A nanobody against a Buchnera deaminase

The target is diaminohydroxyphosphoribosylamino-pyrimidine deaminase, an enzyme of riboflavin synthesis, from Buchnera aphidicola subsp. Schizaphis graminum.

Target sequence, possibly a single domain: MKDRFYMTRAIKLSKLGEFTTSPNPNVGCVIVQNKKIVGEGWHKKYGENHAEINALNMAGEKAKGSTAYITLEPCNHFGKTPPCCDAIIQSGIKNVIISSLDPNPKVSGKGVLYLRKKGISVKIGLMSKESQKYNKGFFKRMRTGLP

Starting nanobody: QVQLQESGGGLVQAGGSLRLSCAASERLSSLPAMGWFRQGPGKEREFAAAIYLRGGRTYYADSVKGRFTISRDNDKNTVYLQMNSLKPDDTAVYYCAATRLYGANIFSPNNENYYWGQGTQVTVSS

The two are predicted to dock like this:
Amino acid sequence: MKDRFYMTRAIKLSKLGEFTTSPNPNVGCVIVQNKKIVGEGWHKKYGENHAEINALNMAGEKAKGSTAYITLEPCNHFGKTPPCCDAIIQSGIKNVIISSLDPNPKVSGKGVLYLRKKGISVKIGLMSKESQKYNKGFFKRMRTGLP
Amino acid sequence: QVQLQESGGGLVQAGGSLRLSCAASERLSSLPAMGWFRQGPGKEREFAAAIYLRGGRTYYADSVKGRFTISRDNDKNTVYLQMNSLKPDDTAVYYCAATRLYGANIFSPNNENYYWGQGTQVTVSS
């Protein structure tokens, strides 16, 4: 019951990037400790911080031992910056609830496996159809290779 | 507001070693990350090494990987850079940096959210 409340919030936040994040997907994140939202964020623009990073920066030290609700599987890919999974692990988050896996077959499930390997409890699938609603083009492109 | 004090620079022969220290004005546990950057003669400041202070995850530029080791001592609020097998190309001013934010740009010398030390000179003679 409470999980759906927090994931609904994360999905609403993801909508705020709908027109500014392409080609990146719309993502929202809410961090909860002791039944209170201690951090939240979305991916605001292409090239800027991911939703998870923005939420972690708001939560600060309150992220330790908390639960993160994320609309899309966090990246485990090392690029110009460290992967979001490393920031999640280093923040001390204990539980992660993910709405949808990354649809890209090259990376799908890798973030989940890595988080679990590092001792984080990970649940998948909460409100996945609703969260995908705001990323239909992204999901189609990743699954099919088509524009 | 985070004050950083570097020490340990100097002159060393190629193949030698130095250990740099960076003392922070607050507990390391209150900082997400710290790192080392360097600026060689006529070059731009570049990333060398970084550490996430809570969990100890480390990152290295390819040019120093295997030769440099970043570490910390929480009791002394100090981060170290152990530099082994030094080369003349490692000659640079080495800067300590710290951030209060988890950020996508911990490798960037242009990260607006970094606090910087004053730098310490490392000179490697051939």
């Amino acid at each position: 019951m409470k999980d759906r409340f927090y994931m609904t919030r994360a999905i609403k936040l993801s909508k705020l990037g709908e027109f500014t994040t392409s080609p990146n997907p719309n993502v929202g994140c809410v961090i909860v400790q002791n039944k209170k939202i201690v951090g939240e964020g979305w991916h605001k623009k292409y090239g800027e911080n991911h939703a998870e990073i923005n939420a972690l920066n708001m939560a600060g030290e309150k992220a330790k031992g908390s639960t993160a609700y994320i609309t899309l599987e966090p990246c485990n890919h090392f690029g110009k910056t460290p992967p979001c999974c490393d920031a999640i692990i280093q923040s001390g988050i204990k539980n992660v609830i993910i709405s949808s896996l990354d649809p890209n077959p090259k990376v799908s499930g890798k973030g989940v496996l890595y988080l679990r390997k590092k001792g984080i409890s990970v649940k998948i699938g909460l409100m996945s159809k609703e969260s995908q609603k705001y990323n239909k083009g992204f999901f189609k492109r990743m699954r099919t290779g088509l524009p | 507001q985070v004050q950083l004090q570097e020490s340990g620079g100097g002159l060393v022969q190629a193949g030698g070693s130095l250990r740099l220290s960076c003392a922070a004005s607050e507990r390391l546990s209150s900082l997400p990350a710290m790192g080392w950057f360097r600026q060689g003669p006529g070059k731009e400041r570049e990333f060398a090494a970084a550490i996430y202070l809570r969990g100890g995850r480390t990152y290295y530029a390819d040019s120093v990987k295997g030769r440099f080791t970043i570490s910390r001592d929480n009791d002394k609020n100090t981060v170290y850079l152990q530099m082994n097998s030094l080369k003349p190309d490692d000659t640079a001013v080495y800067y300590c940096a710290a951030t209060r934010l988890y950020g996508a740009n911990i490798f960037s010398p242009n990260n607006e959210n970094y606090y910087w030390g004053q730098g310490t000179q490392v000179t490697v003679s051939s």

The site spans two helical stretches of the target, around N57 and from D86 to S91, together with loop residues N49 and F78 to P82. The nanobody meets it mainly with CDR2 and CDR3. Numbering runs sequentially along each chain, without an antibody scheme. All structures and binding outcomes here are computed predictions, and none has been measured.

Each design is compared with the parent sequence, meaning the best one so far. Replacements are always in the binder.

1. R54N replaces a CDR2 arginine that lies against target Q90 and S91, close to the like charge of K64. This variant is predicted to bind worse. It has no reliable pose to inspect, but removing the possible repulsion is evidently not enough in this setting.

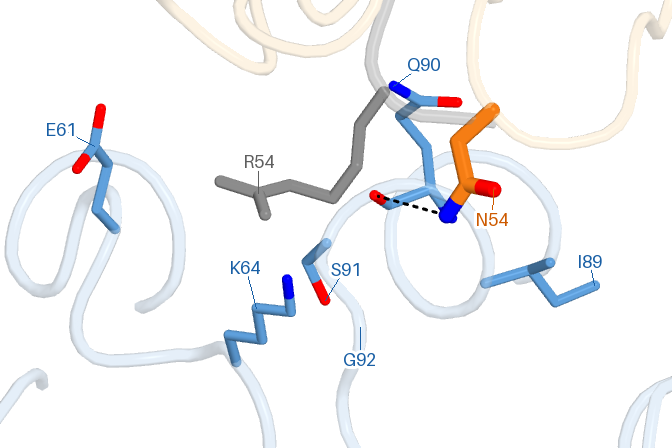
R54N near target K64, Q90 and S91, with the old side chain gray, the new one orange and target residues blue. Only one of the repeated predictions is pictured each time, with dashes for its possible hydrogen bonds; a bond that most other predictions lack is treated as absent in the text.

2. G103A adds a methyl group to a CDR3 glycine that only grazes target N49 and I53. Relative to the parent sequence, it is predicted to bind about the same. Alanine brushes the same residues just as lightly, so the methyl seems to fit without contributing.

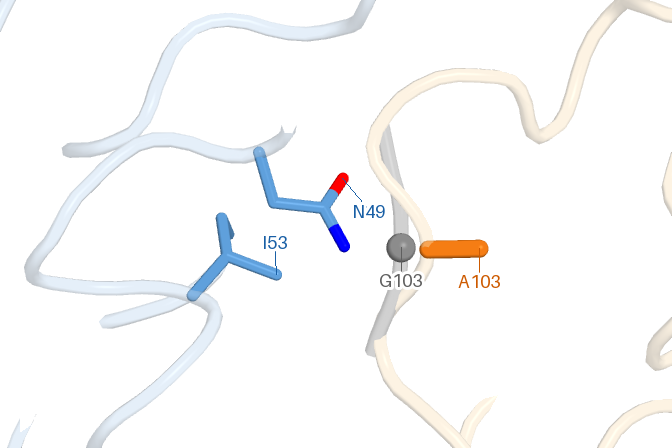
G103A beside target N49 and I53.

3. G55D/Y59F/I106Y changes both loops. Binder G55 hydrogen-bonds through its backbone to target Q90, Y59 rests on F78 and P82 and hydrogen-bonds to D86, and I106 touches P82. The design is predicted to perform worse than the parent sequence. No trustworthy pose emerges. Losing the tyrosine hydroxyl or bringing an acid near target D86 could hurt, but the replacements cannot be judged separately.

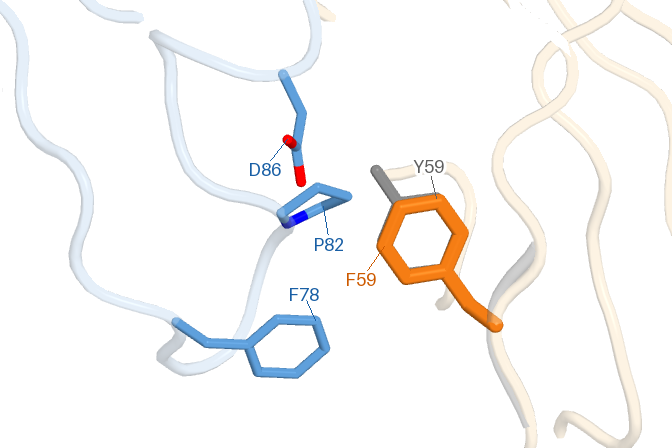
Y59F, laid onto the earlier pose, with target F78, P82 and D86.

4. A104Y enlarges a CDR3 alanine that touches target N49 and T81 and makes a backbone hydrogen bond to N49. The prediction: essentially no change in binding. Tyrosine keeps the N49 interactions but not the T81 contact, while binder Y102 gains packing on target I53. These shifts may simply cancel.

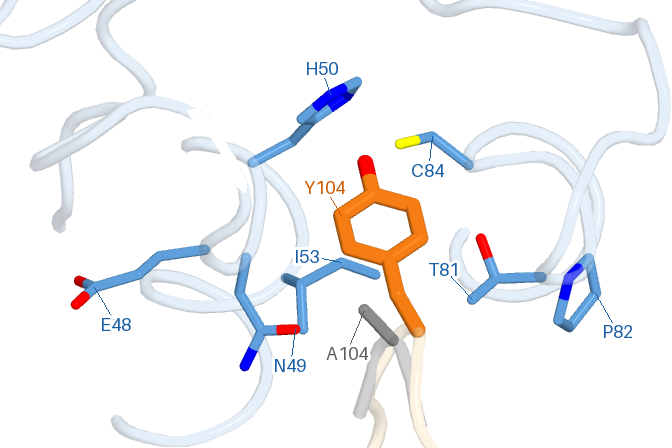
A104Y among target N49, I53, T81 and P82.

5. S29H/S30T/G55D combines two CDR1 replacements with aspartate at 55. Binder S29 has no steady partner, S30 grazes target E61, and G55 has its backbone bond to Q90. Predicted affinity falls sharply, and the pose becomes uncertain. G55D is shared with design 3, which makes a carboxylate near target D86 a suspect, though neither design isolates it.

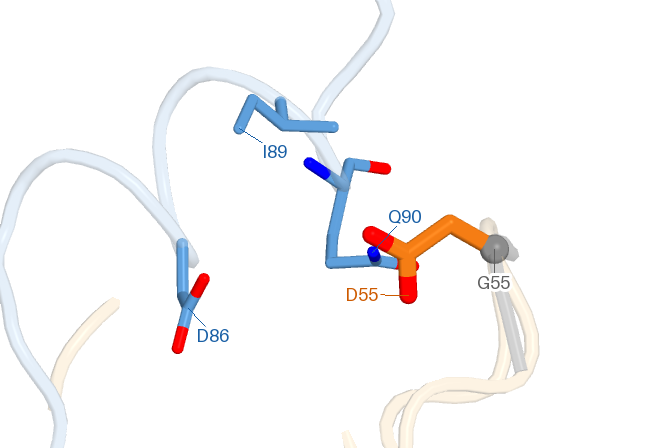
G55D, laid onto the earlier pose, with target D86, I89 and Q90.

6. R57G/R100K/F107Y alters binder R57, which forms a salt bridge with target D86 and leans on Q90; R100, which has no steady contact; and F107, which covers F78, K80, T81 and P82. The modelled binder becomes far less sticky toward the target. It cannot be docked with confidence. Glycine removes all side-chain packing at 57 and tyrosine adds a hydroxyl at a largely nonpolar contact, so either could contribute.

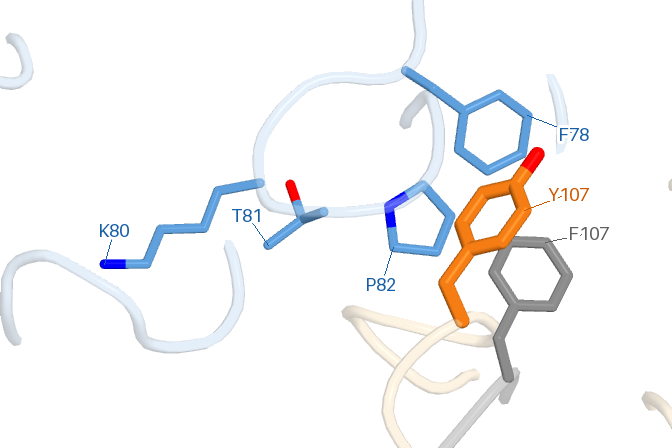
F107Y at target F78, K80, T81 and P82.

7. A104F puts phenylalanine in place of the alanine next to target N49 and T81. This variant is expected to bind about as well as the parent sequence. The ring only skims T81 and P82, and the backbone bond to N49 is gone, which suggests that bond is dispensable.

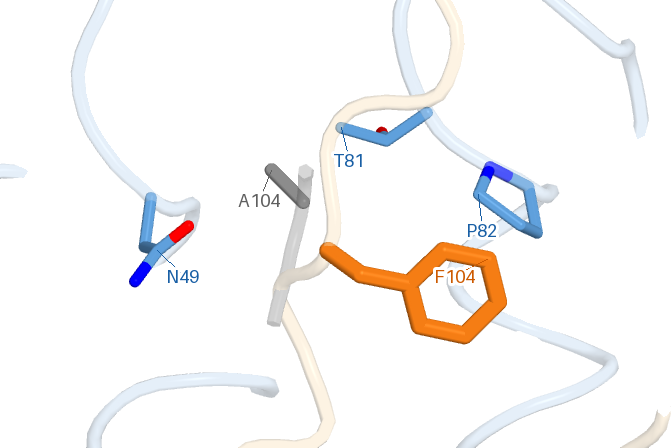
A104F near target N49, T81 and P82.

8. F107N exchanges the CDR3 ring lying across target F78 and K80 to P82 for a small amide. Relative to the parent sequence, it is predicted to bind worse. There is no dependable pose, but this replacement stands alone, and the likely cost is the loss of a broad nonpolar face against the target's phenylalanine and proline.

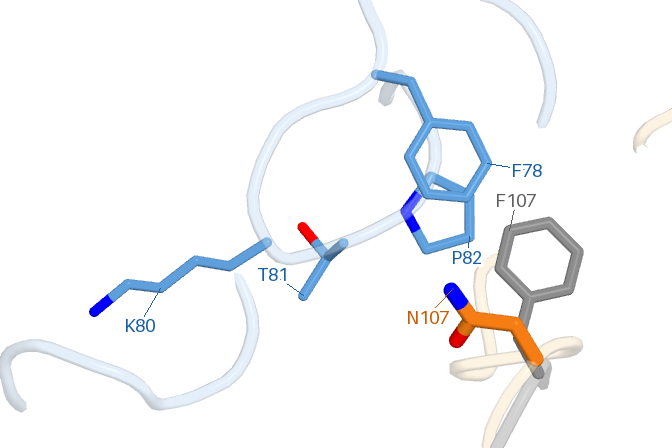
F107N at target F78, K80, T81 and P82.

9. P32V/R54N/R57I replaces a CDR1 proline with no steady contact, the arginine near target K64, Q90 and S91, and the arginine paired with target D86. The design is predicted to perform far better and becomes the parent sequence. The V32 backbone now hydrogen-bonds to target Q90, plausibly because valine has the amide hydrogen that proline lacks. Binder N54 packs against Q90 and bonds to it through both backbone and side chain, while I57 trades the salt bridge for packing on D86 and I89. Binder Y52 also gains contact with target A87, and Y102 with I53 and N57. No single replacement can take the credit, and since R54N alone was unfavorable, any benefit from it seems to need its companions.

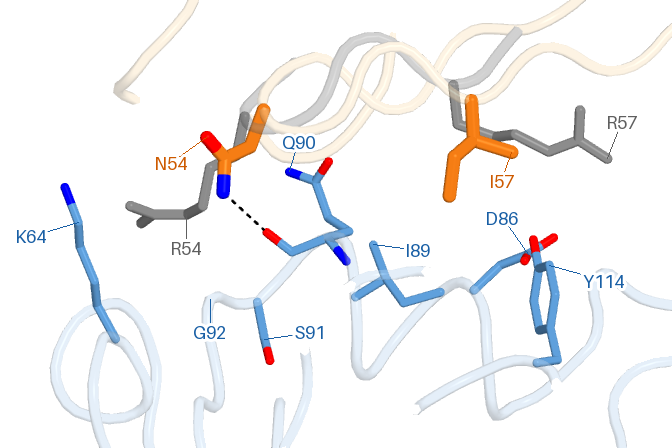
R54N and R57I with target K64, D86, I89, Q90 and S91.

10. L53I swaps isomers at a CDR2 position whose backbone now hydrogen-bonds to target Q90. The prediction: about the same binding. Isoleucine retains the bond, as one might expect when the main chain does the work.

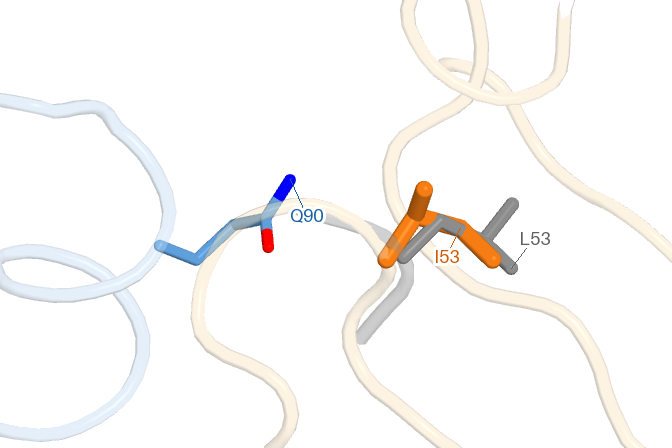
L53I beside target Q90.

11. Y102H changes a CDR3 tyrosine that spans both helices, touching target I53, L56, N57, A87, Q90 and S91, with a backbone bond to N57. Modelled affinity decreases. Histidine keeps that bond but packs only on L56 and S91. The smaller, more polar ring apparently cannot fill the same space.

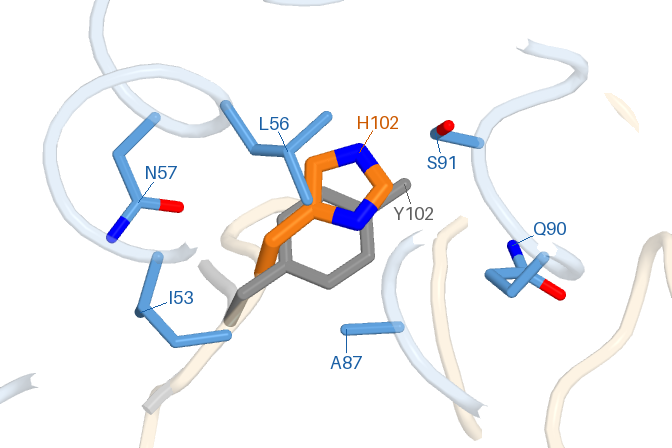
Y102H among target I53, L56, N57, A87, Q90 and S91.

12. I57F introduces a ring where the binder's isoleucine sits against target D86 and I89. This is predicted to render the binder less sticky. Phenylalanine touches the same residues, so the contacts do not explain the drop; a compact, branched shape may just fit better.

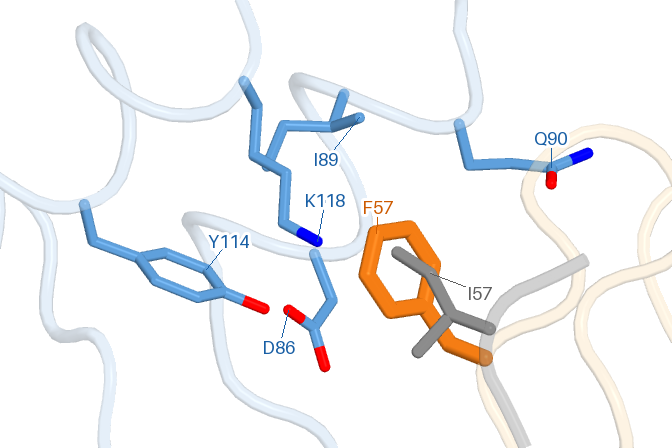
I57F near target D86, I89, Q90 and Y114.

13. Y52W/N54A/A104S alters binder Y52, which rests on target D86, A87 and Q90; N54, which is hydrogen-bonded to Q90; and A104, whose backbone bonds to N49. This variant is predicted to bind far worse. W52 contacts P82 and Q90 but leaves D86 and A87, A54 hardly reaches Q90, and S104 only skims T81 and P82. Weakening the hold around Q90 is a plausible cause, although the individual effects are unresolved.

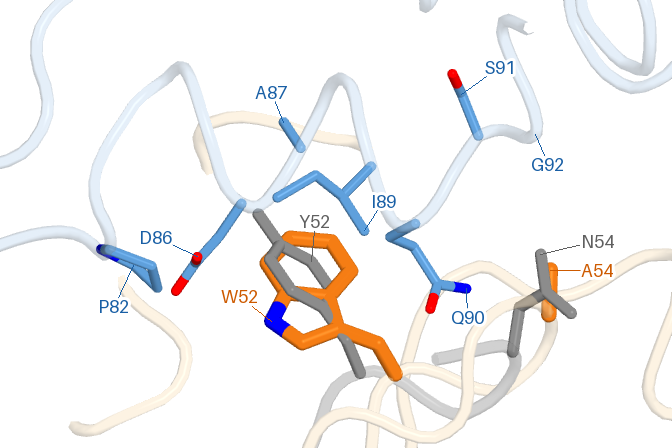
Y52W and N54A with target P82, D86, A87 and Q90.

14. Y102L puts an aliphatic side chain in place of the tyrosine bridging the target's N57 and Q90 helices. Relative to the parent sequence, it is expected to bind far worse. Leucine reaches only L56 and Q90 and loses the backbone bond to N57. CDR2 suffers too: binder Y52 leaves target A87, Y59 leaves P82, and G55 loses its bond to Q90. Hydrophobicity alone seems no substitute for the tyrosine's shape and reach.

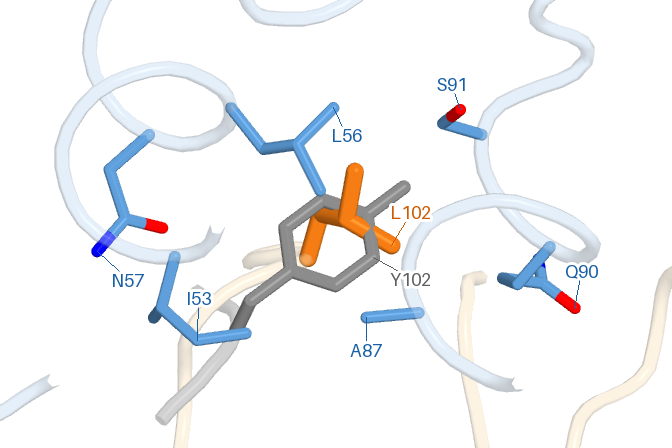
Y102L among target I53, L56, N57, A87, Q90 and S91.

15. A104V adds a branched side chain where the alanine's backbone bonds to target N49. The design is predicted to perform better, and V104 is carried forward. Yet valine only grazes T81 and P82, the N49 bond disappears, and binder Y52, L101 and F107 lose packing on target A87, N57 and T81, respectively. The contacts do not account for this gain.

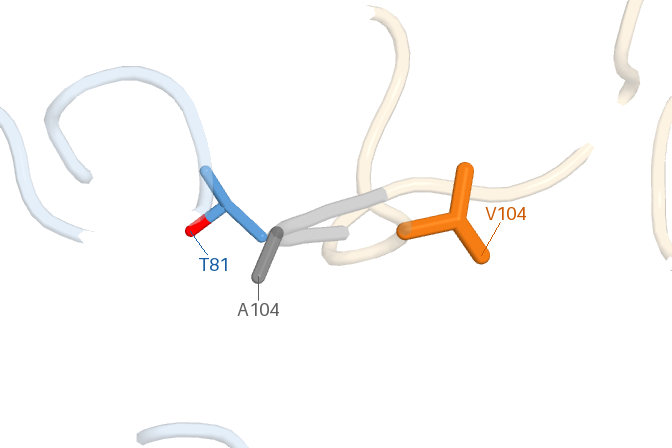
A104V near target T81, with the old binder laid onto the new pose.

16. G55S gives a side chain to the CDR2 glycine whose backbone bonds to target Q90. The prediction: a better binder, which becomes the parent sequence. Serine preserves the backbone bond, adds one from its hydroxyl to Q90, and packs against I89 and Q90. A small, neutral polar group seems well matched to the glutamine's amide, without the charge that aspartate brought to designs 3 and 5.

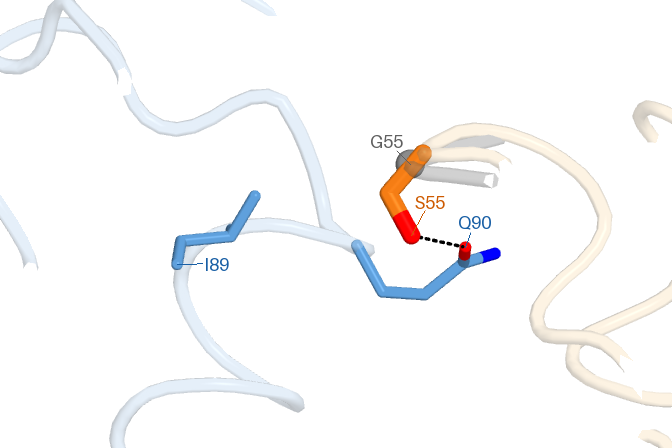
G55S with target I89 and Q90.

17. L101W enlarges a CDR3 leucine that now only brushes target N57. Predicted affinity holds roughly level, and the leucine stays. Tryptophan does pack on N57, but the salt bridge from binder R27 to target E61 is lost, perhaps offsetting the added contact.

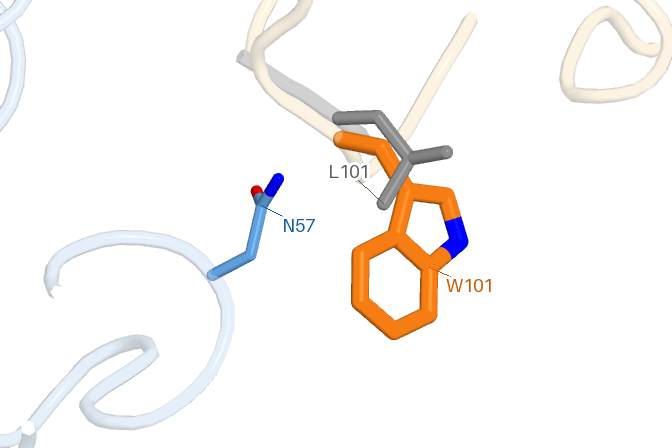
L101W beside target N57.

18. Y102N places a short amide where the tyrosine contacts target I53, L56, N57, A87, Q90 and S91. The modelled binder becomes far less sticky. Asparagine keeps L56, S91 and the backbone bond to N57, and adds a hydrogen bond to the target G60 backbone. Binder V32 gains packing on target Q90, and Y59 on P83 and D86, but the R27–E61 salt bridge, the Y52–P82 contact and the L53–Q90 bond all go. As with histidine and leucine, the likely problem is that a smaller residue cannot reproduce the tyrosine's packing.

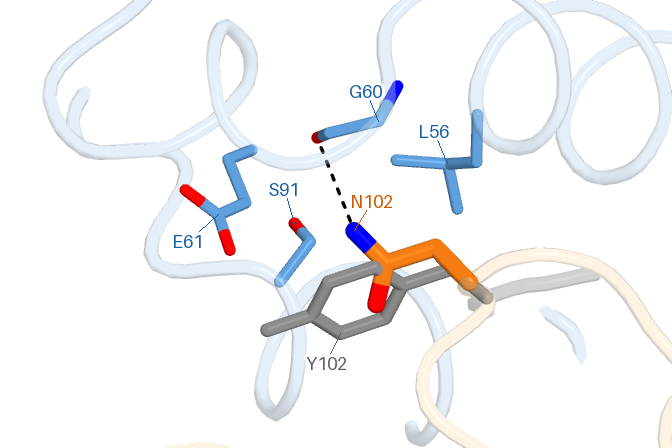
Y102N near target L56, G60, E61 and S91, with the old binder laid onto the new pose.

The best design overall is design 16, carrying P32V/R54N/G55S/R57I/A104V. It is predicted to bind far better than the starting nanobody, with a confidently modelled interface.

Final sequence: QVQLQESGGGLVQAGGSLRLSCAASERLSSLVAMGWFRQGPGKEREFAAAIYLNSGITYYADSVKGRFTISRDNDKNTVYLQMNSLKPDDTAVYYCAATRLYGVNIFSPNNENYYWGQGTQVTVSS

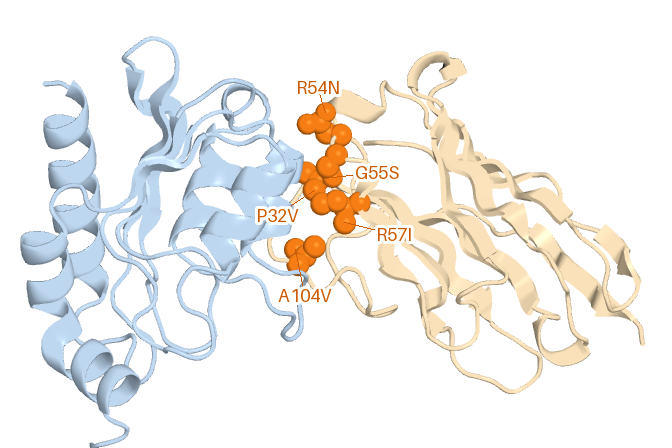
The final complex, with the target pale blue, the binder pale orange and side chains that differ from the start as orange spheres.

For this target, the predictions favor surrounding Q90 with hydrogen bonds, from the backbones of binder V32, L53, N54 and S55 and from small, neutral polar side chains at 54 and 55. Asparagine at 54 is favored only in the company of V32 and I57. At binder 57, isoleucine suits target D86 and I89 better than phenylalanine, and the original salt bridge is not required.

They also favor aromatic packing. Binder Y102 bridges the two helices, and every replacement tried there lowers predicted binding. F107 covers target F78 and P82 alongside Y59 and I106, while Y52 lies over P82, D86 and Q90. Y59 adds a hydrogen bond to target D86, and R27 pairs with E61, though these roles are not tested individually. Binder positions 53, 101, 103 and 104 tolerate some variation, with valine preferred at 104 for unclear reasons.

The predictions argue against smaller residues at binder 102, a small polar one at 107 and a ring at 57. Aspartate at 55 and the Y52W/N54A pair also look unfavorable, although that evidence comes only from combined replacements.